# Fitting a nanobody to a DUF2147 protein

A tyrosine on a beta strand, with binder side chains gathered around it, marked this site on a DUF2147 domain-containing protein from Bradyrhizobium. The binder was a 122-residue nanobody. No design was made or tested, so all structures and binding effects here are computed predictions.

Target sequence: MKKLLTCVAAMGCLVALHSIAQARSAFDGSWDLVFVTQRGTCDPTYNFTVNITNGIVTHPNLIRFGGYVARSGAVRASVTVQDKFASGSGRLSSNSGRGRWSGHSGTARCSGYWTAQRN

Starting nanobody: EVQLVESGGGLVQPGGSLRLSCAASGFTFSNYIMSWVRQAPGKGLEWIGRIAEGGRANYNPSLESLVTISRDNSKNTLYLQMNSLRAEDTATYYCARDAPFFFFNKLGFDYWGQGTTVTVSS

Here is the predicted structure of the unmutated complex.
């Protein structure tokens, strides 16, 4: 991640290579997500595309979509649309990812796993 | 207003192929997931598949070998390629606008086209 944590000019140049924000950019780009339902009556599979910019996960049509990717690749995200809620967590590597998700709509509850693939 | 207009249906012989189109207008097409659904005469709705904004498709497992979904975001057009058609593929085919989180709502898409009819018969 950071190359020269012990750079010559003391700690002041810790990020002489680049800013700390640049470490999160390793996952930046367009990602295709596939959600697979393991429990509940939701669709067996569902997929959509998200963008990651400086570790922040966004989707153009989800006002309350929130998510981020840590420097380690750990990801957490949630979304609320009307009376529906879903959340998930997992891990990304350079071109792929996987994790778990769960959600509900009223009393209907679903959960399963997700996979991701970089575009 | 949101409009989805399917075309390309018609009569085709068994074993034939057909490509359906869905022209979209009234919204930013490239920002939306799109789905294809069909309904055979006297039957319920059957989801065919969906295609993400970036072009990756996911299919109903029972139909996966028969269909390919693609999109051209520059033309606001969704496509369904069908191959090796059989009599049981006779149906009205609909395109529908999808969105993340609709996986709680089986076939509860917010906008549907009027449909285009495919008849597979010798």
């Amino acid at each position: 991640m950071k190359k020269l944590l012990t750079c010559v000019a003391a700690m002041g140049c810790l990020v002489a290579l680049h800013s700390i924000a640049q470490a999160r950019s390793a996952f930046d780009g367009s990602w295709d997500l596939v959600f697979v339902t393991q429990r509940g009556t939701c669709d067996p599979t569902y997929n959509f595309t998200v963008n990651i910019t400086n570790g922040i996960v966004t989707h153009p049509n989800l006002i309350r979509f929130g998510g981020y990717v840590a420097r380690s690749g750990a990801v957490r995200a949630s979304v609320t649309v009307q009376d529906k809620f879903a959340s998930g967590s997992g891990r990304l590597s350079s071109n792929s990812g996987r994790g778990r998700w769960s959600g509900h709509s009223g009393t209907a509850r679903c959960s399963g796993y997700w996979t991701a693939q970089r575009n | 207003e949101v409009q989805l207009v399917e075309s390309g249906g018609g009569l085709v012989q068994p074993g034939g192929s057909l490509r359906l189109s869905c022209a979209a207008s009234g919204f930013t097409f490239s920002n939306y997931i799109m789905s294809w659904v069909r309904q055979a005469p006297g039957k319920g709705l059957e989801w065919i598949g969906r295609i993400a904004e970036g072009g990756r498709a996911n299919y109903n497992p029972s139909l996966e070998s028969l269909v390919t979904i693609s999109r051209d975001n520059s033309k606001n057009t969704l496509y369904l390629q069908m191959n090796s058609l059989r009599a049981e593929d006779t149906a009205t085919y609909y395109c529908a606008r999808d969105a993340p989180f609709f996986f709680f709502n089986k076939l509860g898409f917010d906008y549907w086209g009027q449909g285009t009819t495919v008849t597979v018969s010798s």

Numbering runs sequentially along each chain and follows no antibody scheme. That tyrosine was the target's Tyr46. The nanobody's CDR3 loop laid a run of phenylalanines, Phe101 to Phe104, over it and the neighbouring surface. CDR2 met the target between Asp43 and Thr49, and CDR1 rested on target Pro60 and Asn61. Each step mutated the best design so far, the incumbent.

Step 1. According to the model, N31L with F104Y likely diminished binding greatly. In the incumbent, Asn31 had rested on target Pro60 and hydrogen-bonded through its backbone to Asn61, while Phe104 lay against target Cys42, Lys84 and His104. The variant could not be placed reliably, so neither mutation could be singled out.

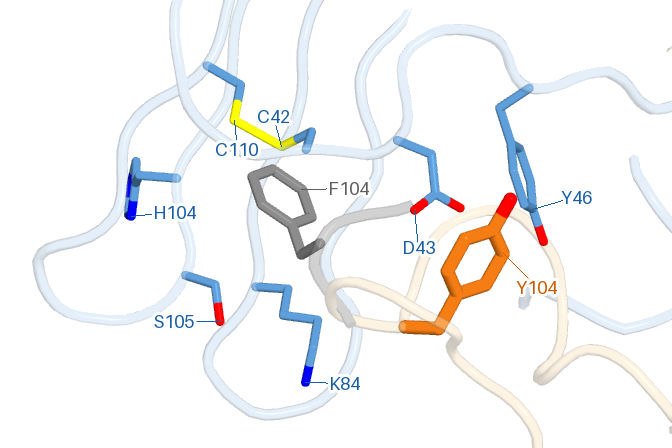
F104Y overlaid on the earlier pose, with the old side chain gray, the new one orange and target residues, including Cys42, Lys84 and His104, blue. Dashes in these pictures mark polar contacts in a single prediction; some don't hold up in repeat predictions, and the text doesn't count them.

Step 2. Introduced into the incumbent, F102L and F103V produced a large predicted loss in binding. Both phenylalanines had leaned on target Tyr46, and Phe103 also reached target Trp101. Shrinking both may have left too little hydrophobic surface, though there was no dependable pose to check.

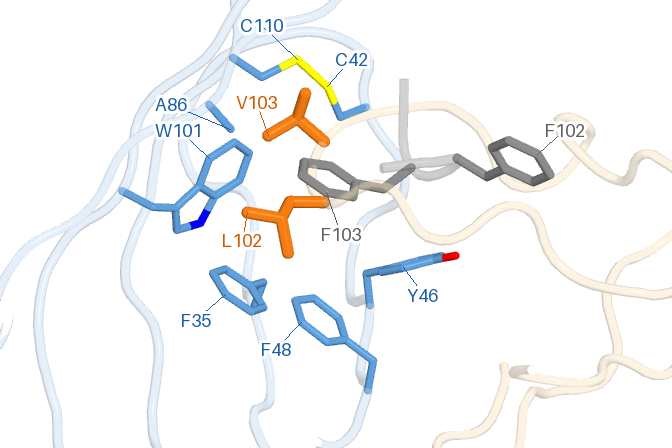
F102L and F103V overlaid on the earlier pose, near target Phe35, Tyr46 and Trp101.

Step 3. Next came P100M with G108D, and the predicted call was stronger binding. Pro100 had touched target Leu62; Met100 kept that contact and extended to target His59. The binder's Phe101 gained target Gln82, while Ala99 lost its backbone hydrogen bond to target Tyr46. Position 108 made no lasting contact in either form, so methionine's reach was the likelier explanation, though it was not tested alone. Both mutations were carried forward.

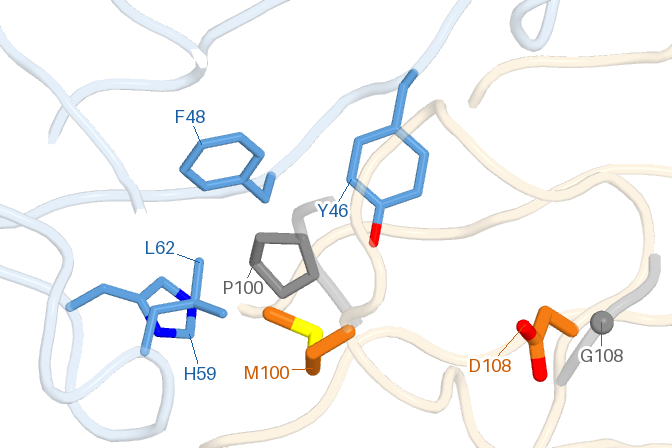
P100M and G108D, with target Tyr46, Phe48, His59 and Leu62.

Step 4. For F103W, the predicted direction of binding was downward. Tryptophan kept the backbone hydrogen bond to target Asp43 and still touched Trp101, but gave up Phe35 and Tyr46 while picking up Lys84. The larger ring seemed unable to settle where phenylalanine had.

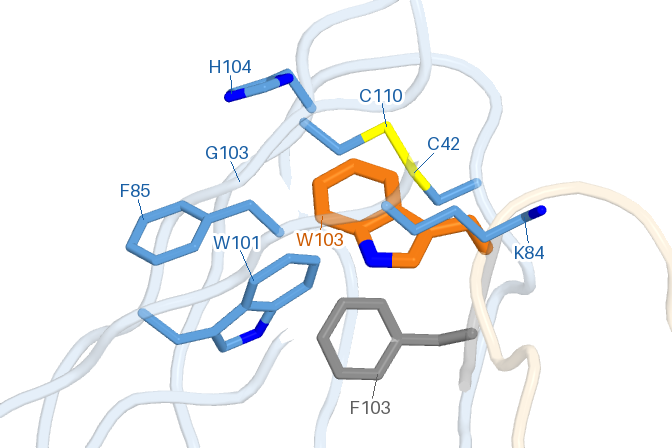
F103W among target Cys42, Lys84, Phe85 and Trp101.

Step 5. In the F103I variant, the modelled interaction was strengthened. Isoleucine retained the backbone bond and the packing against target Phe35, Cys42, Tyr46 and Trp101, and also pressed against Asp43 and Thr45. Target Ala86 passed to the binder's Phe102, which let go of Leu62, and Arg50 gained a hydrogen bond to target Asn47. A compact, branched side chain apparently fitted this aromatic hollow better than a ring. This variant became the incumbent.

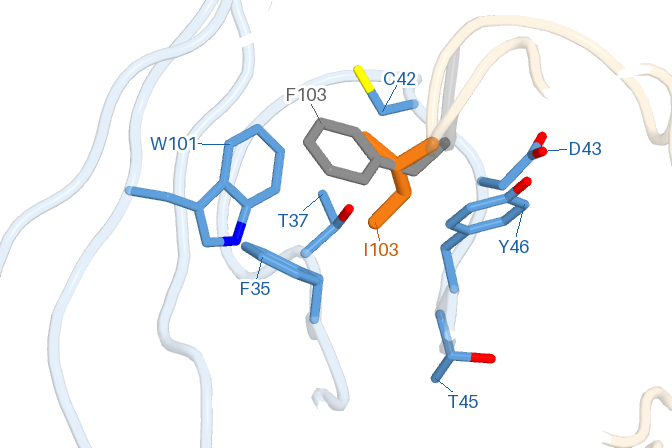
F103I among target Phe35, Asp43, Thr45, Tyr46 and Trp101.

Step 6. Versus the incumbent, R50L with F102Y was predicted to bind far worse. Arg50 had lain along target Tyr46 and hydrogen-bonded to Asn47, and Phe102 had nestled among target Phe35, Tyr46, Phe48, Val79 and Ala86. No convincing pose emerged. Leucine's side chain cannot hydrogen-bond, and a tyrosine hydroxyl is costly to bury in oily surroundings, so either could have contributed.

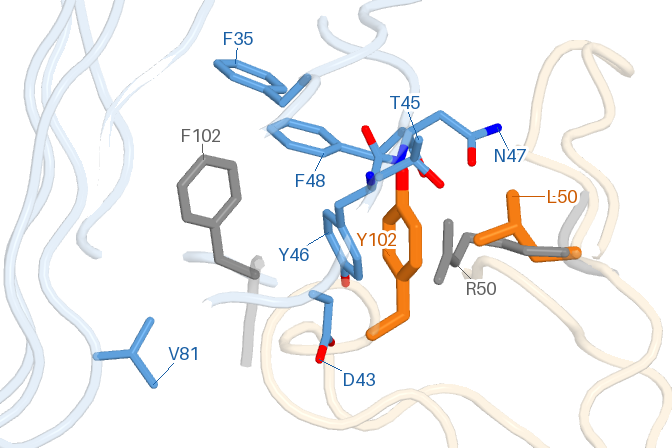
R50L and F102Y overlaid on the earlier pose, near target Phe35, Tyr46, Asn47 and Phe48.

Step 7. Going by the model, N105S with L107F likely had little effect on binding. Both CDR3 positions only grazed target Asp43, before and after, which may explain their tolerance. Elsewhere, Arg50 traded its hydrogen bond with target Asn47 for a salt bridge to Asp43, and Phe104 slipped off target Cys42. The incumbent stayed.

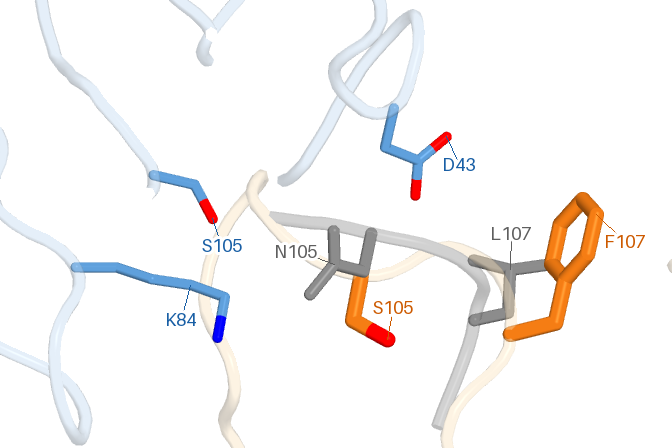
N105S and L107F, with target Asp43, Lys84 and Ser105.

Step 8. Placed in the incumbent, R50F and A52D produced a steep drop in predicted binding. Phenylalanine removed the charged, hydrogen-bonding group that had met target Asn47, and aspartate put a charge where little Ala52 had touched target Phe48. Both were plausible liabilities, but the model found no trustworthy arrangement of the complex.

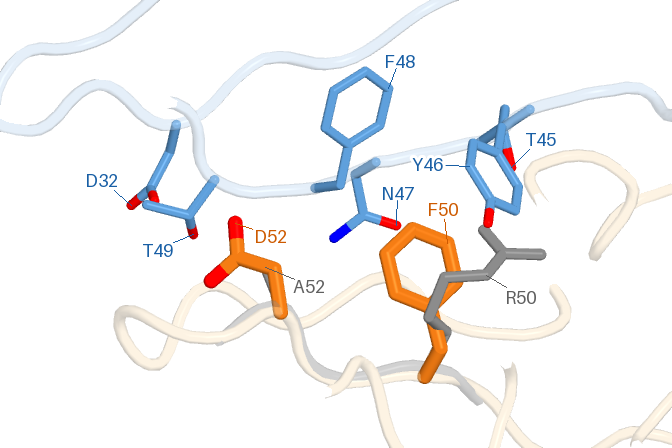
R50F and A52D overlaid on the earlier pose, near target Tyr46, Asn47 and Phe48.

Step 9. The call on N58Y with M100K was reduced predicted binding. Tyr58 packed against target Val34 and Thr45 but lost the hydrogen bond that asparagine had made to Thr45. Lys100 kept target Leu62 and exchanged His59 for Asn61. The cost may have come from the missing bond, from a charge beside the leucine, or from both.

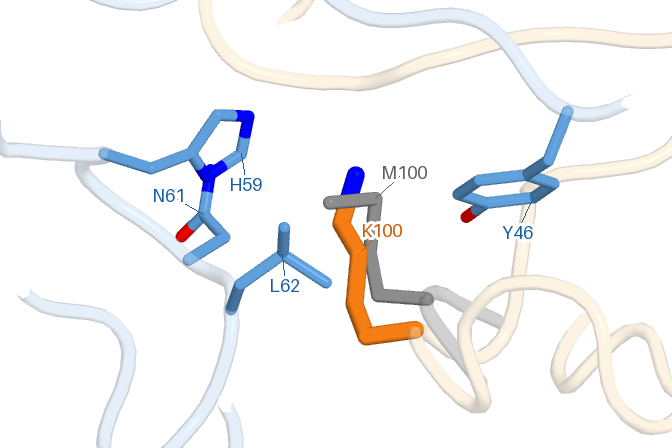
M100K beside target His59, Asn61 and Leu62.

Step 10. With Y32H and F104Q, expected binding headed sharply downward. Tyr32 had rested on target Asn61, while Phe104 had covered a broad patch including target Cys42, Lys84, Phe85 and Ala86. Polar, flexible glutamine was probably a poor substitute there, although the pose was too uncertain to separate the two mutations.

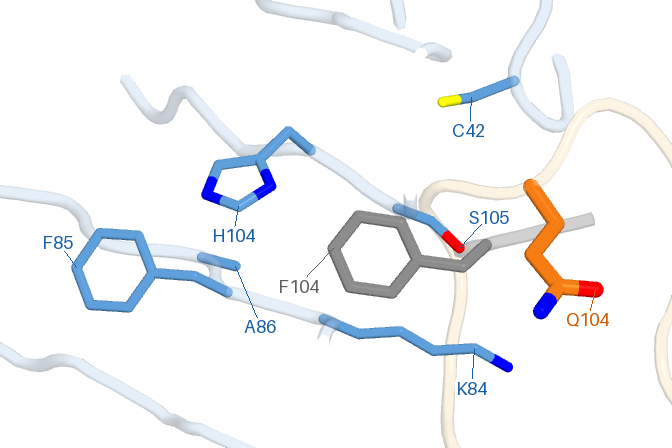
F104Q with target Cys42, Lys84, Phe85 and Ala86.

Step 11. In the variant carrying Y32F and F104H, the computed interaction was greatly weakened. Phe32 still touched target Asn61, as tyrosine had. The binder's new histidine made a backbone hydrogen bond to target Asp43, but kept only Lys84 from the old patch. That contrast pointed toward position 104, where a smaller, more polar ring seemed inadequate, without clearing Y32F.

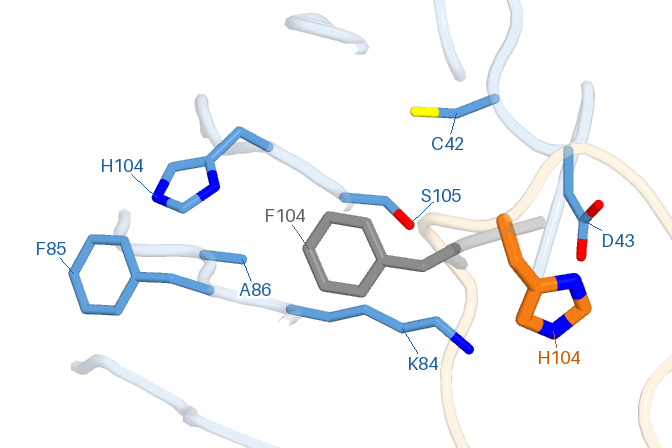
F104H with target Cys42, Asp43, Lys84 and Phe85.

Step 12. Compared with the incumbent, I103Y with F104Y was expected to bind much worse. Ile103 had fitted between target Phe35, Tyr46 and Trp101, with Phe104 alongside on target Cys42 and Lys84. The variant had no reliable pose. Extra bulk at 103 recalled the tryptophan of step 4, and the new hydroxyls may have lacked partners.

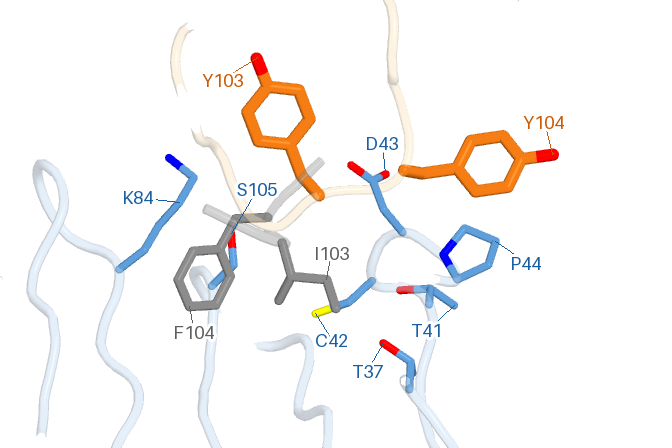
I103Y and F104Y overlaid on the earlier pose, near target Cys42, Asp43 and Lys84.

Step 13. By the model's account, F102I with I103F likely diminished binding severely. Ile102 held target Tyr46 and Val79 and gained Leu62, but lost Phe35, Phe48 and Ala86. Phe103 reversed step 5, giving up the packing on target Asp43 and Thr45. Since this loss exceeded that step's gain, removing the ring at 102 probably added to the damage.

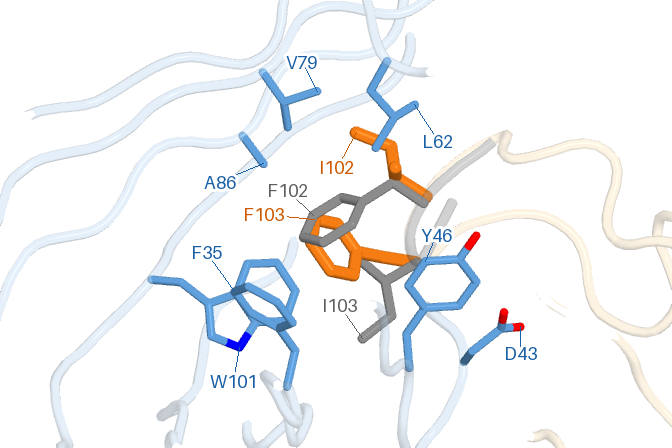
F102I and I103F among target Phe35, Tyr46, Leu62, Val79 and Trp101.

Step 14. Added to the incumbent, I103L and F104Y produced a large loss in modelled binding. Leu103 preserved the backbone bond to target Asp43, yet packed only against Trp101. Tyr104 stayed on target Cys42 and Lys84 but left Phe85 and Ala86. Leucine matches isoleucine in size, so branching may have mattered, though the added hydroxyl next door could also have disturbed the fit.

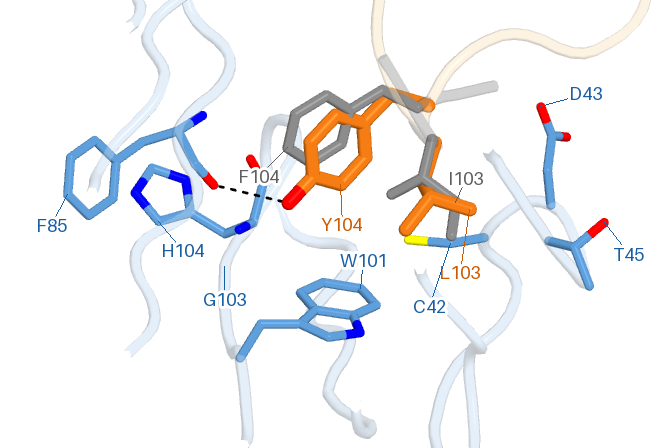
I103L and F104Y with target Cys42, Asp43, Phe85 and Trp101.

Step 15. For N58D with L107R, the predicted call was enhanced binding. Asp58 kept the hydrogen bond to target Thr45 and added bonds to the side chain and backbone of Asn47. Where Leu107 had merely brushed target Asp43, arginine formed a salt bridge, and Arg50 left target Asn47 to pair with Asp43 too. Tyr32 also gained a hydrogen bond to target Asn61. Either mutation could have supplied the gain, and both were kept.

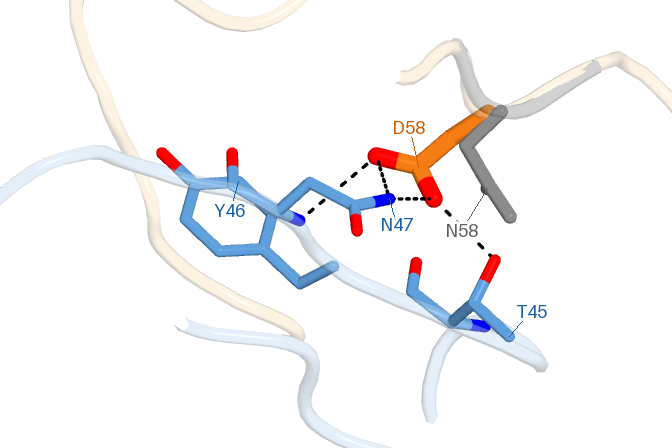
N58D, with the old binder overlaid on the new pose, beside target Thr45, Tyr46 and Asn47.

Step 16. With D58G and M100P, predicted binding moved steeply downward. Glycine lost the hydrogen bonds to target Thr45 and Asn47. Met100 had by now spanned target Phe48, His59, Asn61 and Leu62, whereas proline only skimmed Leu62 and Val81. Both positions seemed to need a side chain with more reach, and the incumbent stood.

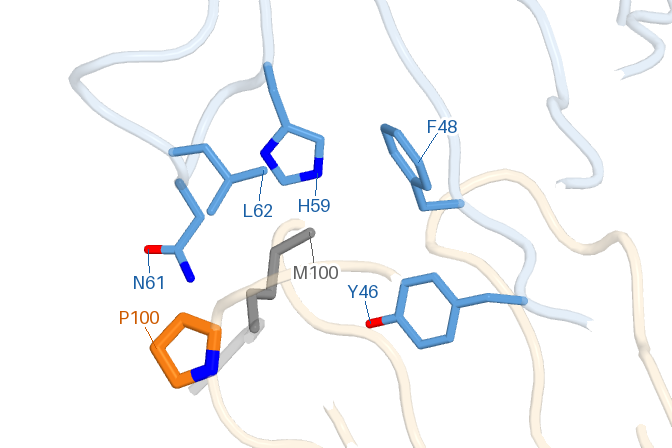
M100P with target Phe48, His59, Asn61 and Leu62.

The best design overall came from step 15. It carried N58D, P100M, F103I, L107R and G108D, had a confidently modelled interface, and was predicted to bind far better than the start.

Final nanobody: EVQLVESGGGLVQPGGSLRLSCAASGFTFSNYIMSWVRQAPGKGLEWIGRIAEGGRADYNPSLESLVTISRDNSKNTLYLQMNSLRAEDTATYYCARDAMFFIFNKRDFDYWGQGTTVTVSS

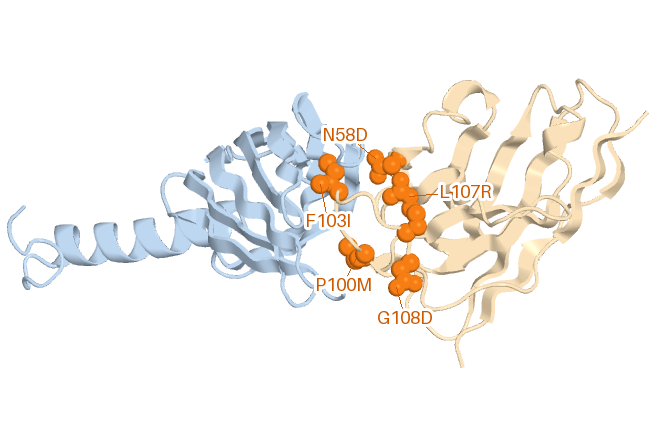
The final complex, with the target pale blue, the binder pale orange and side chains that differ from the start as orange spheres.

What did this target want from a binder? The predictions favored a closely shaped hydrophobic CDR3: phenylalanine at 102 against target Phe35, Tyr46 and Phe48; isoleucine at 103 against target Tyr46 and Trp101, its backbone bonded to Asp43; and phenylalanine at 104 over target Cys42, Lys84 and Phe85. At 100 they leaned toward a long, uncharged methionine reaching target His59 and Leu62.

Around that core they favored matched polar groups, with arginines at 50 and 107 pairing with target Asp43 and aspartate at 58 bonding to target Thr45 and Asn47. They disfavored bulky rings at 103, along with variants that put hydroxyls or other polar side chains into positions 102 to 104, shrank 102, or stripped the polar groups from 50 and 58. Only position 103 was mutated on its own, so the other preferences rested on paired mutations and their modelled contacts.